Nanobody mutations against a predicted nucleotidyltransferase from Eubacteriales

Target, the Eubacteriales protein: MVQTNAVKENINKLINDLQKKNIRVSYIVLYGSHAKGRAGKDSDIDIAVISPDFGQNPLNDSKVVYKSIFNLDIEPNFDVKTFSLEEFEKNNHYFVKEIKRTGKKIYPSV

Starting nanobody, numbered sequentially along the chain: QVQLVESGGGLVQAGGSLRLSCAASGSVSSSANVGWYRQAPGKQRELVAAIFGIDGGLYADSVKGRFTLSRDNAKNTVYLQMNSLKPEDTAVYYCNVRQGGNYWGQGTQVTVSS

This is the structural model for those sequences.
């Protein structure tokens, strides 16, 4: 499992940048091979970003998050899925079930 | 390991066009994030355009409507078509591939004269 201080610091940088853009972040969930501790050396880190401000324009939601990631020069790179809070809570997306089953909520932190 | 080589830069008059190419050597996934950054003298490097995932794309506000990013996975090459060039577009342009890590080319100079 990759939950290093570096990953948590990069997640905090991303959250801060999104908040400066008036995007509230409800959850960030680490999932996929990194959540399972099976990630390869050059694998992206799979994260889901859940916001009540997402859902109106899913393509734009993704662009906003990726623009923050690219400007922050985060390494290793994040592979991002975006969900509205409603979408995530109601399992309205086929990836949501897999993310909930395999993922670890890393924001808010305990 | 990925190596990137940019080409297509040069001197052009304002209003002109250039097409930048970035040839990758090594294995680049069709879903890798790819893009272009630029750095003018005395300024920080800034994002110009990027493709994220398979079908996503974004552009800096200063280049929207003038620049078009594309990729040709069969040729392992990324392109930046730059139209309606302005003197403020003068910079060194860097190709970028994000696939776990960040990979950068050496840059290609674009100079737009008034």

All structures and binding changes here are predicted by computation; none was observed in an experiment.

1. If the binder carried R98H+Q99Y+Y103K in CDR3, would its predicted binding get stronger? Result: No, it would weaken greatly, and the starting design remains the current lead. Binder R98 normally forms a salt bridge with target D73, hydrogen-bonds to the F70 backbone and lies against F70 and N77, while Q99 and Y103 only graze the target. The mutant has no reliable placement. Histidine, shorter and mostly uncharged, is the likeliest cause, though it is not tested alone.

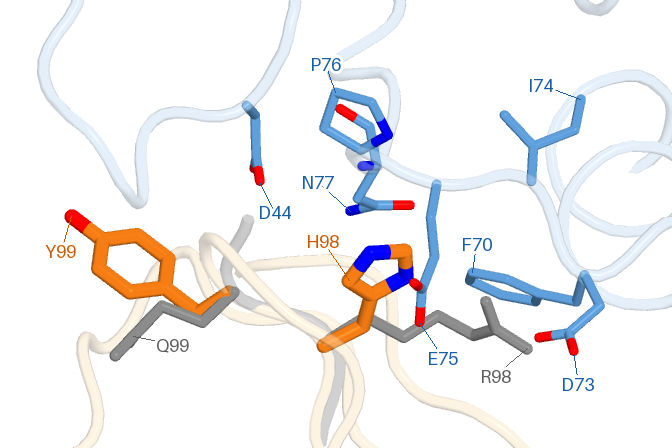
R98H and Q99Y overlaid on the earlier pose near target F70, D73 and N77, with old side chains gray, new ones orange and target residues blue. Here and below, any dashes link polar atoms that lie close in one sampled model; only those that persist from model to model count as bonds in the text.

2. Is the predicted effect of R98K+N102R on affinity positive, negative, or null? Result: Strongly negative, with no dependable binding geometry. Lysine keeps the charge at binder position 98 but lacks arginine's broad hydrogen-bonding group. Binder N102 hydrogen-bonds to target D73 and E75, and arginine may be too long there despite its complementary charge.

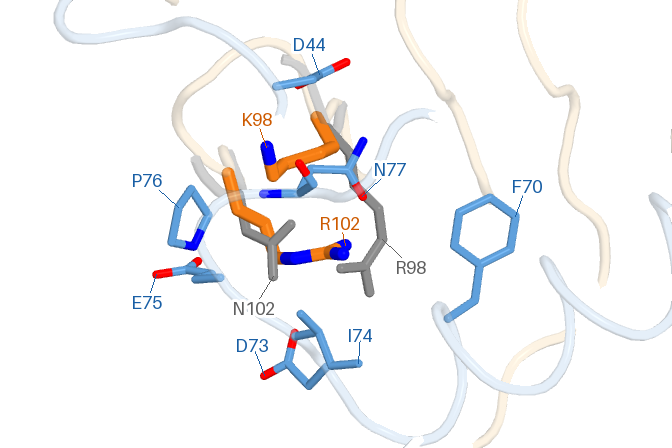
R98K and N102R overlaid on the earlier pose near target F70, D73 and E75.

3. Is the N33D+R98L design predicted to bind more tightly or more loosely than the current lead? Result: Far more loosely, and its position on the target is uncertain. Binder N33, in CDR1, rests against target F70, so aspartate would put a charge beside that aromatic ring. Leucine at 98 cannot make the salt bridge to target D73. Either could be responsible.

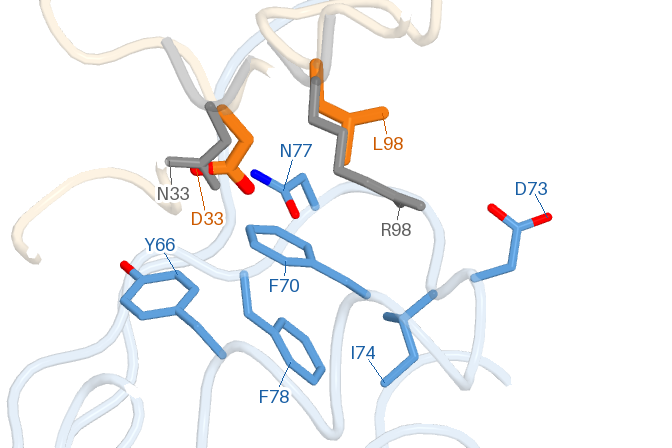
R98L and N33D overlaid on the earlier pose near target Y66, F70 and D73.

4. Would Q99K+N102H strengthen predicted binding? Result: No, it would stay about the same, so the mutations are not kept. Binder K99 rests against target D42, which glutamine only brushed. H102 preserves asparagine's hydrogen bonds to target D73 and, through its own backbone, to E75. It trades the side-chain bond to E75 for one to the I74 backbone. Meanwhile binder F52 and L58 lose touch with target F70, so gains and losses may cancel.

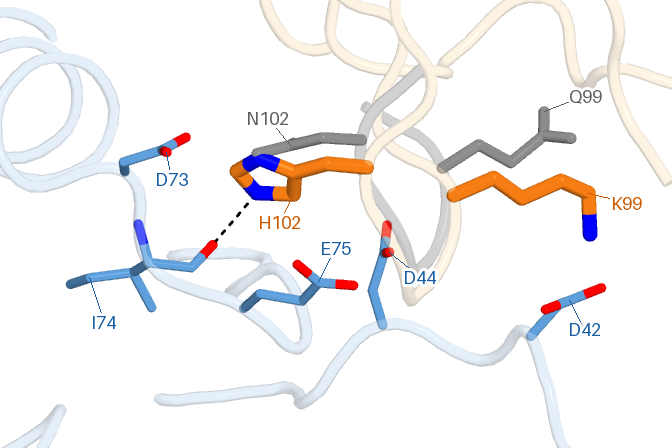
N102H and Q99K with target D42, D44, D73, I74 and E75.

5. Is the expected effect of N33L+F52E+Q99R positive, negative, or null? Result: Very negative, with no trustworthy model of the complex. Binder F52, in CDR2, lies across target S62, K63, Y66 and F70, and glutamate replaces that broad nonpolar surface with a charge. This is a plausible cause, but the changes at binder N33, beside F70, and at the peripheral Q99 may contribute.

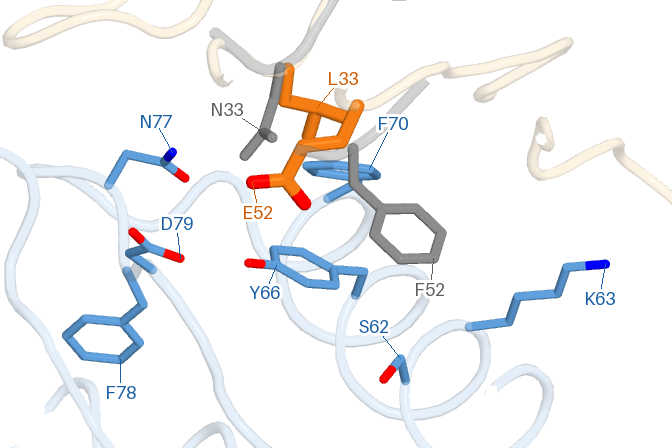
F52E and N33L overlaid on the earlier pose near target S62, K63, Y66 and F70.

6. Does L58I+N102D give tighter or looser predicted binding than the current lead? Result: Much looser, and the binder cannot be placed reliably. Binder L58, in CDR2, fits against target K63, Y66, K67 and F70, where isoleucine's earlier branch may fit poorly. Aspartate at binder position 102 would face the acidic target residues D73 and E75, probably turning hydrogen bonding into repulsion.

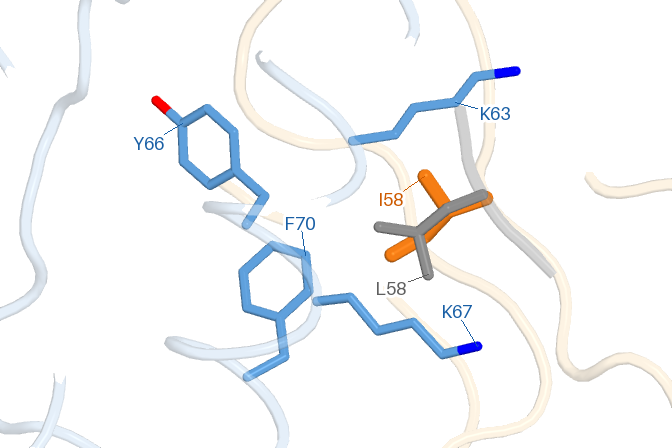
L58I overlaid on the earlier pose among target K63, Y66, K67 and F70.

7. If the binder carried A50Y+G100P+N102Y, would its modelled binding get stronger? Result: No, it would weaken sharply, with no clear binding mode. Binder A50 sits against target F70, where tyrosine may not have room. Binder G100 makes backbone hydrogen bonds with target D44 and N77, whereas proline has no backbone NH and restricts the loop. Tyrosine at 102 could also disturb the bonds to target D73 and E75.

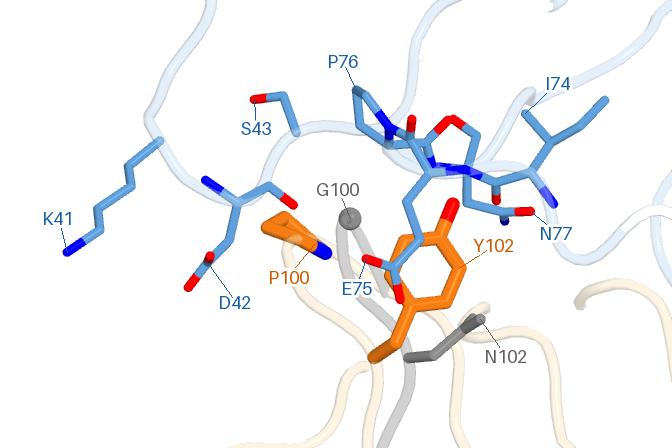
N102Y and G100P overlaid on the earlier pose near target D42, E75 and N77.

8. Is the predicted effect of N33S+L58S+R98K positive, negative, or null? Result: Heavily negative, and the geometry is unresolved. All three original binder residues touch target F70. The serines offer less surface to pack against it, and lysine may not reproduce arginine's bonding to the F70 backbone and D73. Their separate effects are unknown.

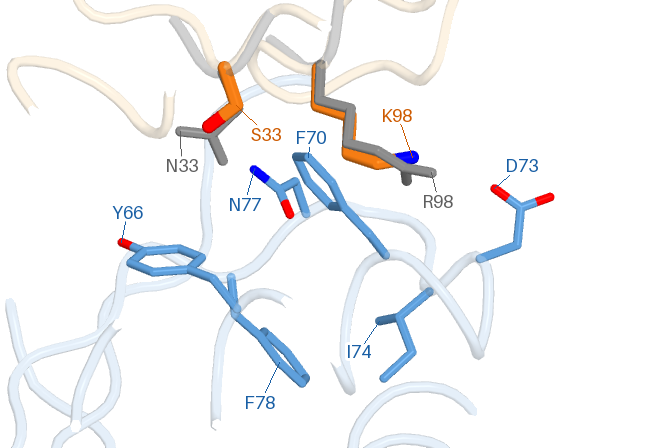
R98K and N33S with target Y66, F70, D73 and N77.

9. Is N33W+R98Q expected to bind more tightly or more loosely than the current lead? Result: Far more loosely, with no convincing placement. Tryptophan at binder position 33 could stack on target F70 in principle, but is much bulkier than asparagine. Glutamine at 98 can hydrogen-bond, yet has no charge to pair with target D73.

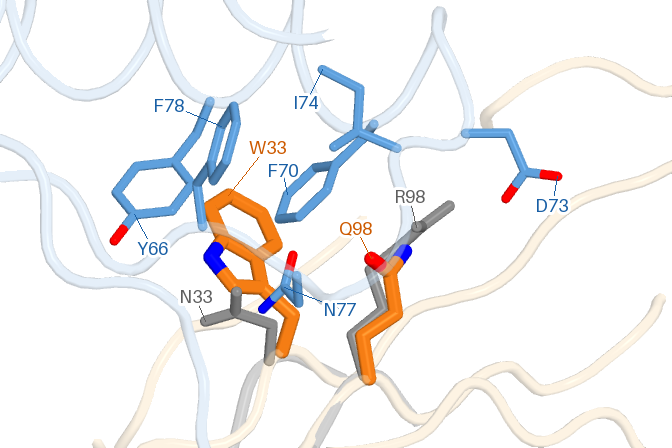
R98Q and N33W overlaid on the earlier pose near target Y66, F70 and D73.

10. Would L58V+G100E strengthen predicted binding? Result: No, it would weaken greatly, leaving the complex ill defined. Valine has less reach than binder L58 toward target Y66 and K67. Glutamate at binder position 100 brings a negative charge near target D44 and may strain the backbone shape that lets glycine bond to D44 and N77.

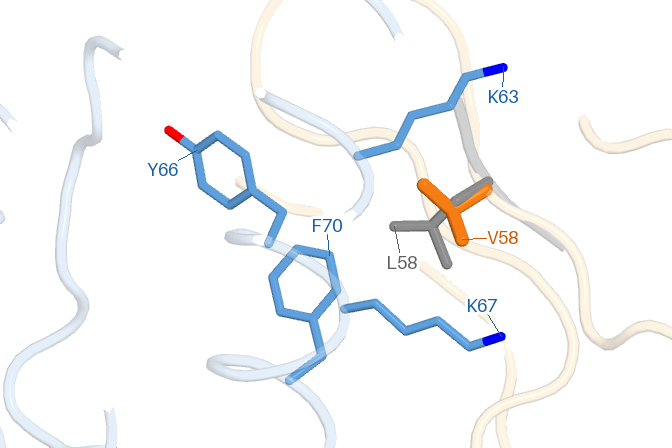
L58V overlaid on the earlier pose among target K63, Y66, K67 and F70.

11. Is the predicted effect of G53N+G56N in CDR2 positive, negative, or null? Result: Positive, and this design becomes the current lead. Neither binder glycine makes lasting contact with the target. N53 now hydrogen-bonds to target Y66 and lies against it, while N56 meets target L59. The pair probably helps by extending the interface along the helix without displacing existing contacts.

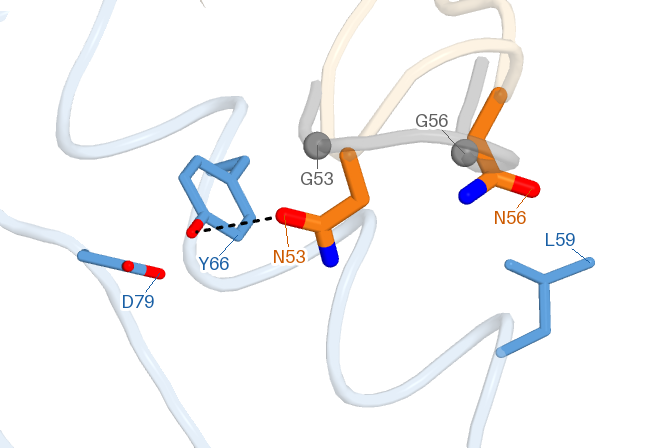
G53N and G56N with target L59, Y66 and D79.

12. Does I54G+N96E+G101R give tighter or looser predicted binding than the current lead? Result: Tighter, so all three mutations are carried forward. Binder position 54 stays clear of the target, and E96 merely grazes target F70. R101 lies against the acidic target E75, replacing glycine's backbone bond to N77. Binder R98 gains hydrogen bonds to the target backbone at I69 and L72, as does N102 at I74, though F52 and L58 lose contact with F70. A better-seated CDR3 may explain the gain, but no single mutation can be credited.

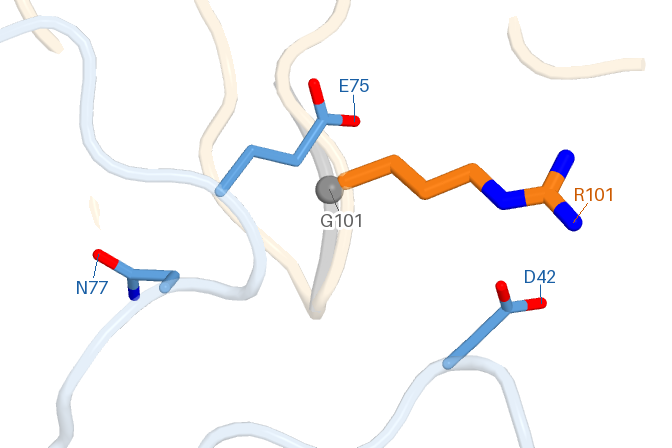
G101R with target D42, E75 and N77.

13. If the binder also carried A32V+G57T, would its predicted binding get stronger? Result: Yes, and this design becomes the current lead. Binder position 32, in CDR1, has no lasting target contact either way. In CDR2, T57 makes a backbone hydrogen bond to target K63, which glycine only brushed, and framework D61 gains a salt bridge with target K67. Threonine may steady the loop. These gains apparently outweigh binder N33 leaving target F70 and binder E96 approaching the like-charged D73.

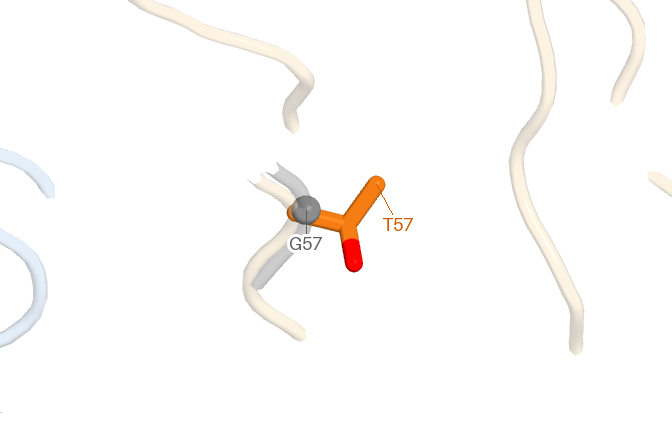
G57T, with no target residue close enough to be drawn.

14. Is the expected effect of L58N+R98L+Y103W positive, negative, or null? Result: Strongly negative, so the current lead stands. The binder is modelled in a different position. N58 loses leucine's packing on target Y66 and K67, and W103 loses tyrosine's faint contact with D42. L98 gives up arginine's bonds to target D73, I74 and N77 and lies against K81, H93, Y94 and F95 instead. Removing anchors from both CDR2 and CDR3 probably dislodges the binder.

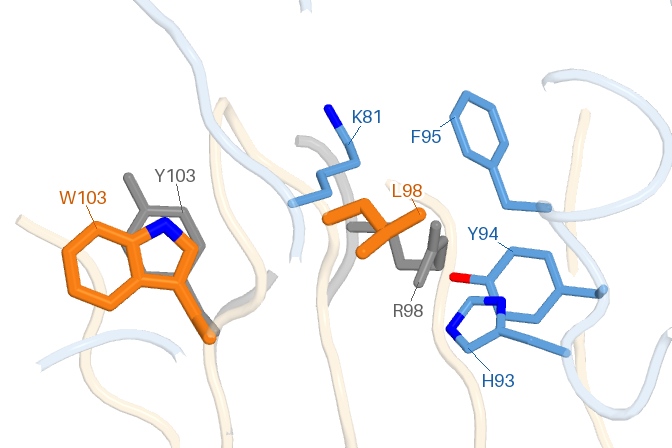
R98L and Y103W near target K81, H93, Y94 and F95, with the old binder overlaid on the new pose.

15. Is N53K+E96N predicted to bind more tightly or more loosely than the current lead? Result: Neither; it binds about as well and is not kept. Binder K53 still rests on target Y66 but exchanges that hydrogen bond for a salt bridge with D79 and a bond to the V80 backbone, while nearing the positive K81. Restoring N96 removes the like-charge pairing with target D73. Binder G100 and N102 gain bonds to target N77, but N102 loses contacts with E75. These exchanges seem to balance.

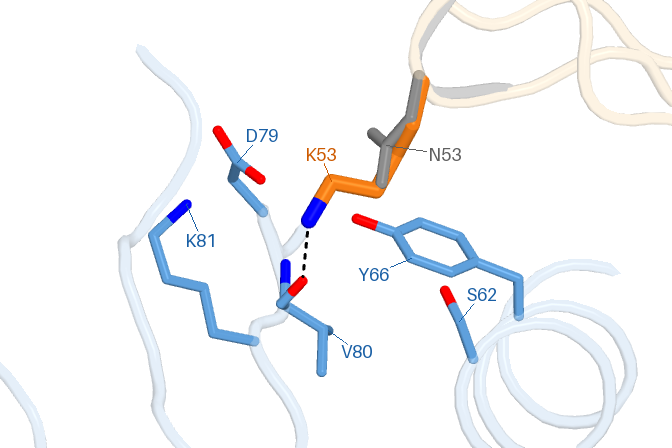
N53K with target Y66, D79, V80 and K81.

16. Would G35E+I51L, in CDR1 and CDR2, strengthen predicted binding? Result: No, it would weaken greatly, and no reliable complex emerges. Both original binder residues only skim target F70, so lost contacts do not explain this. Glutamate may crowd the space around that ring, or leucine may disturb the binder's own packing.

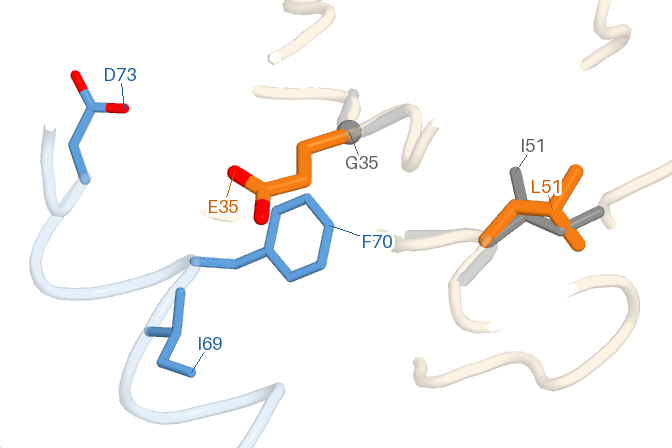
G35E and I51L overlaid on the earlier pose near target I69, F70 and D73.

The best design overall is design 13, which carries A32V+G53N+I54G+G56N+G57T+N96E+G101R. It has a confidently modelled interface and is predicted to bind far better than the starting nanobody.

Final sequence: QVQLVESGGGLVQAGGSLRLSCAASGSVSSSVNVGWYRQAPGKQRELVAAIFNGDNTLYADSVKGRFTLSRDNAKNTVYLQMNSLKPEDTAVYYCEVRQGRNYWGQGTQVTVSS

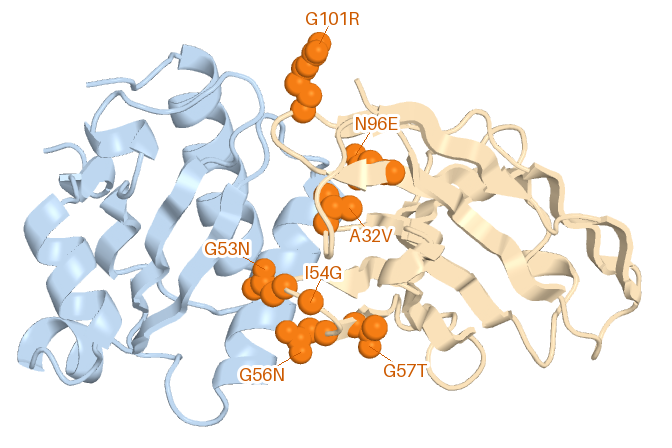
The whole final complex, with the target pale blue, the binder pale orange and side chains that differ from the start shown as orange spheres.

The predictions favor a binder that surrounds target F70 with nonpolar surface, supplied here by Y37, L47 and a small A50. Along the target helix, they favor an aromatic F52 and a leucine at 58 against Y66 and its neighbors. The edge of this patch accepts additions: asparagine or lysine at 53 beside target Y66, asparagine at 56 beside L59, and threonine at 57 with its backbone bonded to K63. The binder's acidic D61 complements target K67.

Against the target's acidic loops, the predictions favor positive charge and hydrogen-bond donors in CDR3. Binder R98 pairs with target D73, and in the final model R101 pairs with D42. Glycine at 100 bonds through its backbone to target D44 and N77, while asparagine or histidine at 102 engages D73 and E75.

The predictions argue against replacing binder R98, even with lysine, and against changing F52, L58 or G100. They also discourage bulk or charge close to target F70 and acidic side chains at binder positions 100 and 102. Because every design combines mutations, these preferences are inferences about individual positions. The predicted gains all come from changing residues that had little or no side-chain contact with the target while keeping the central ones.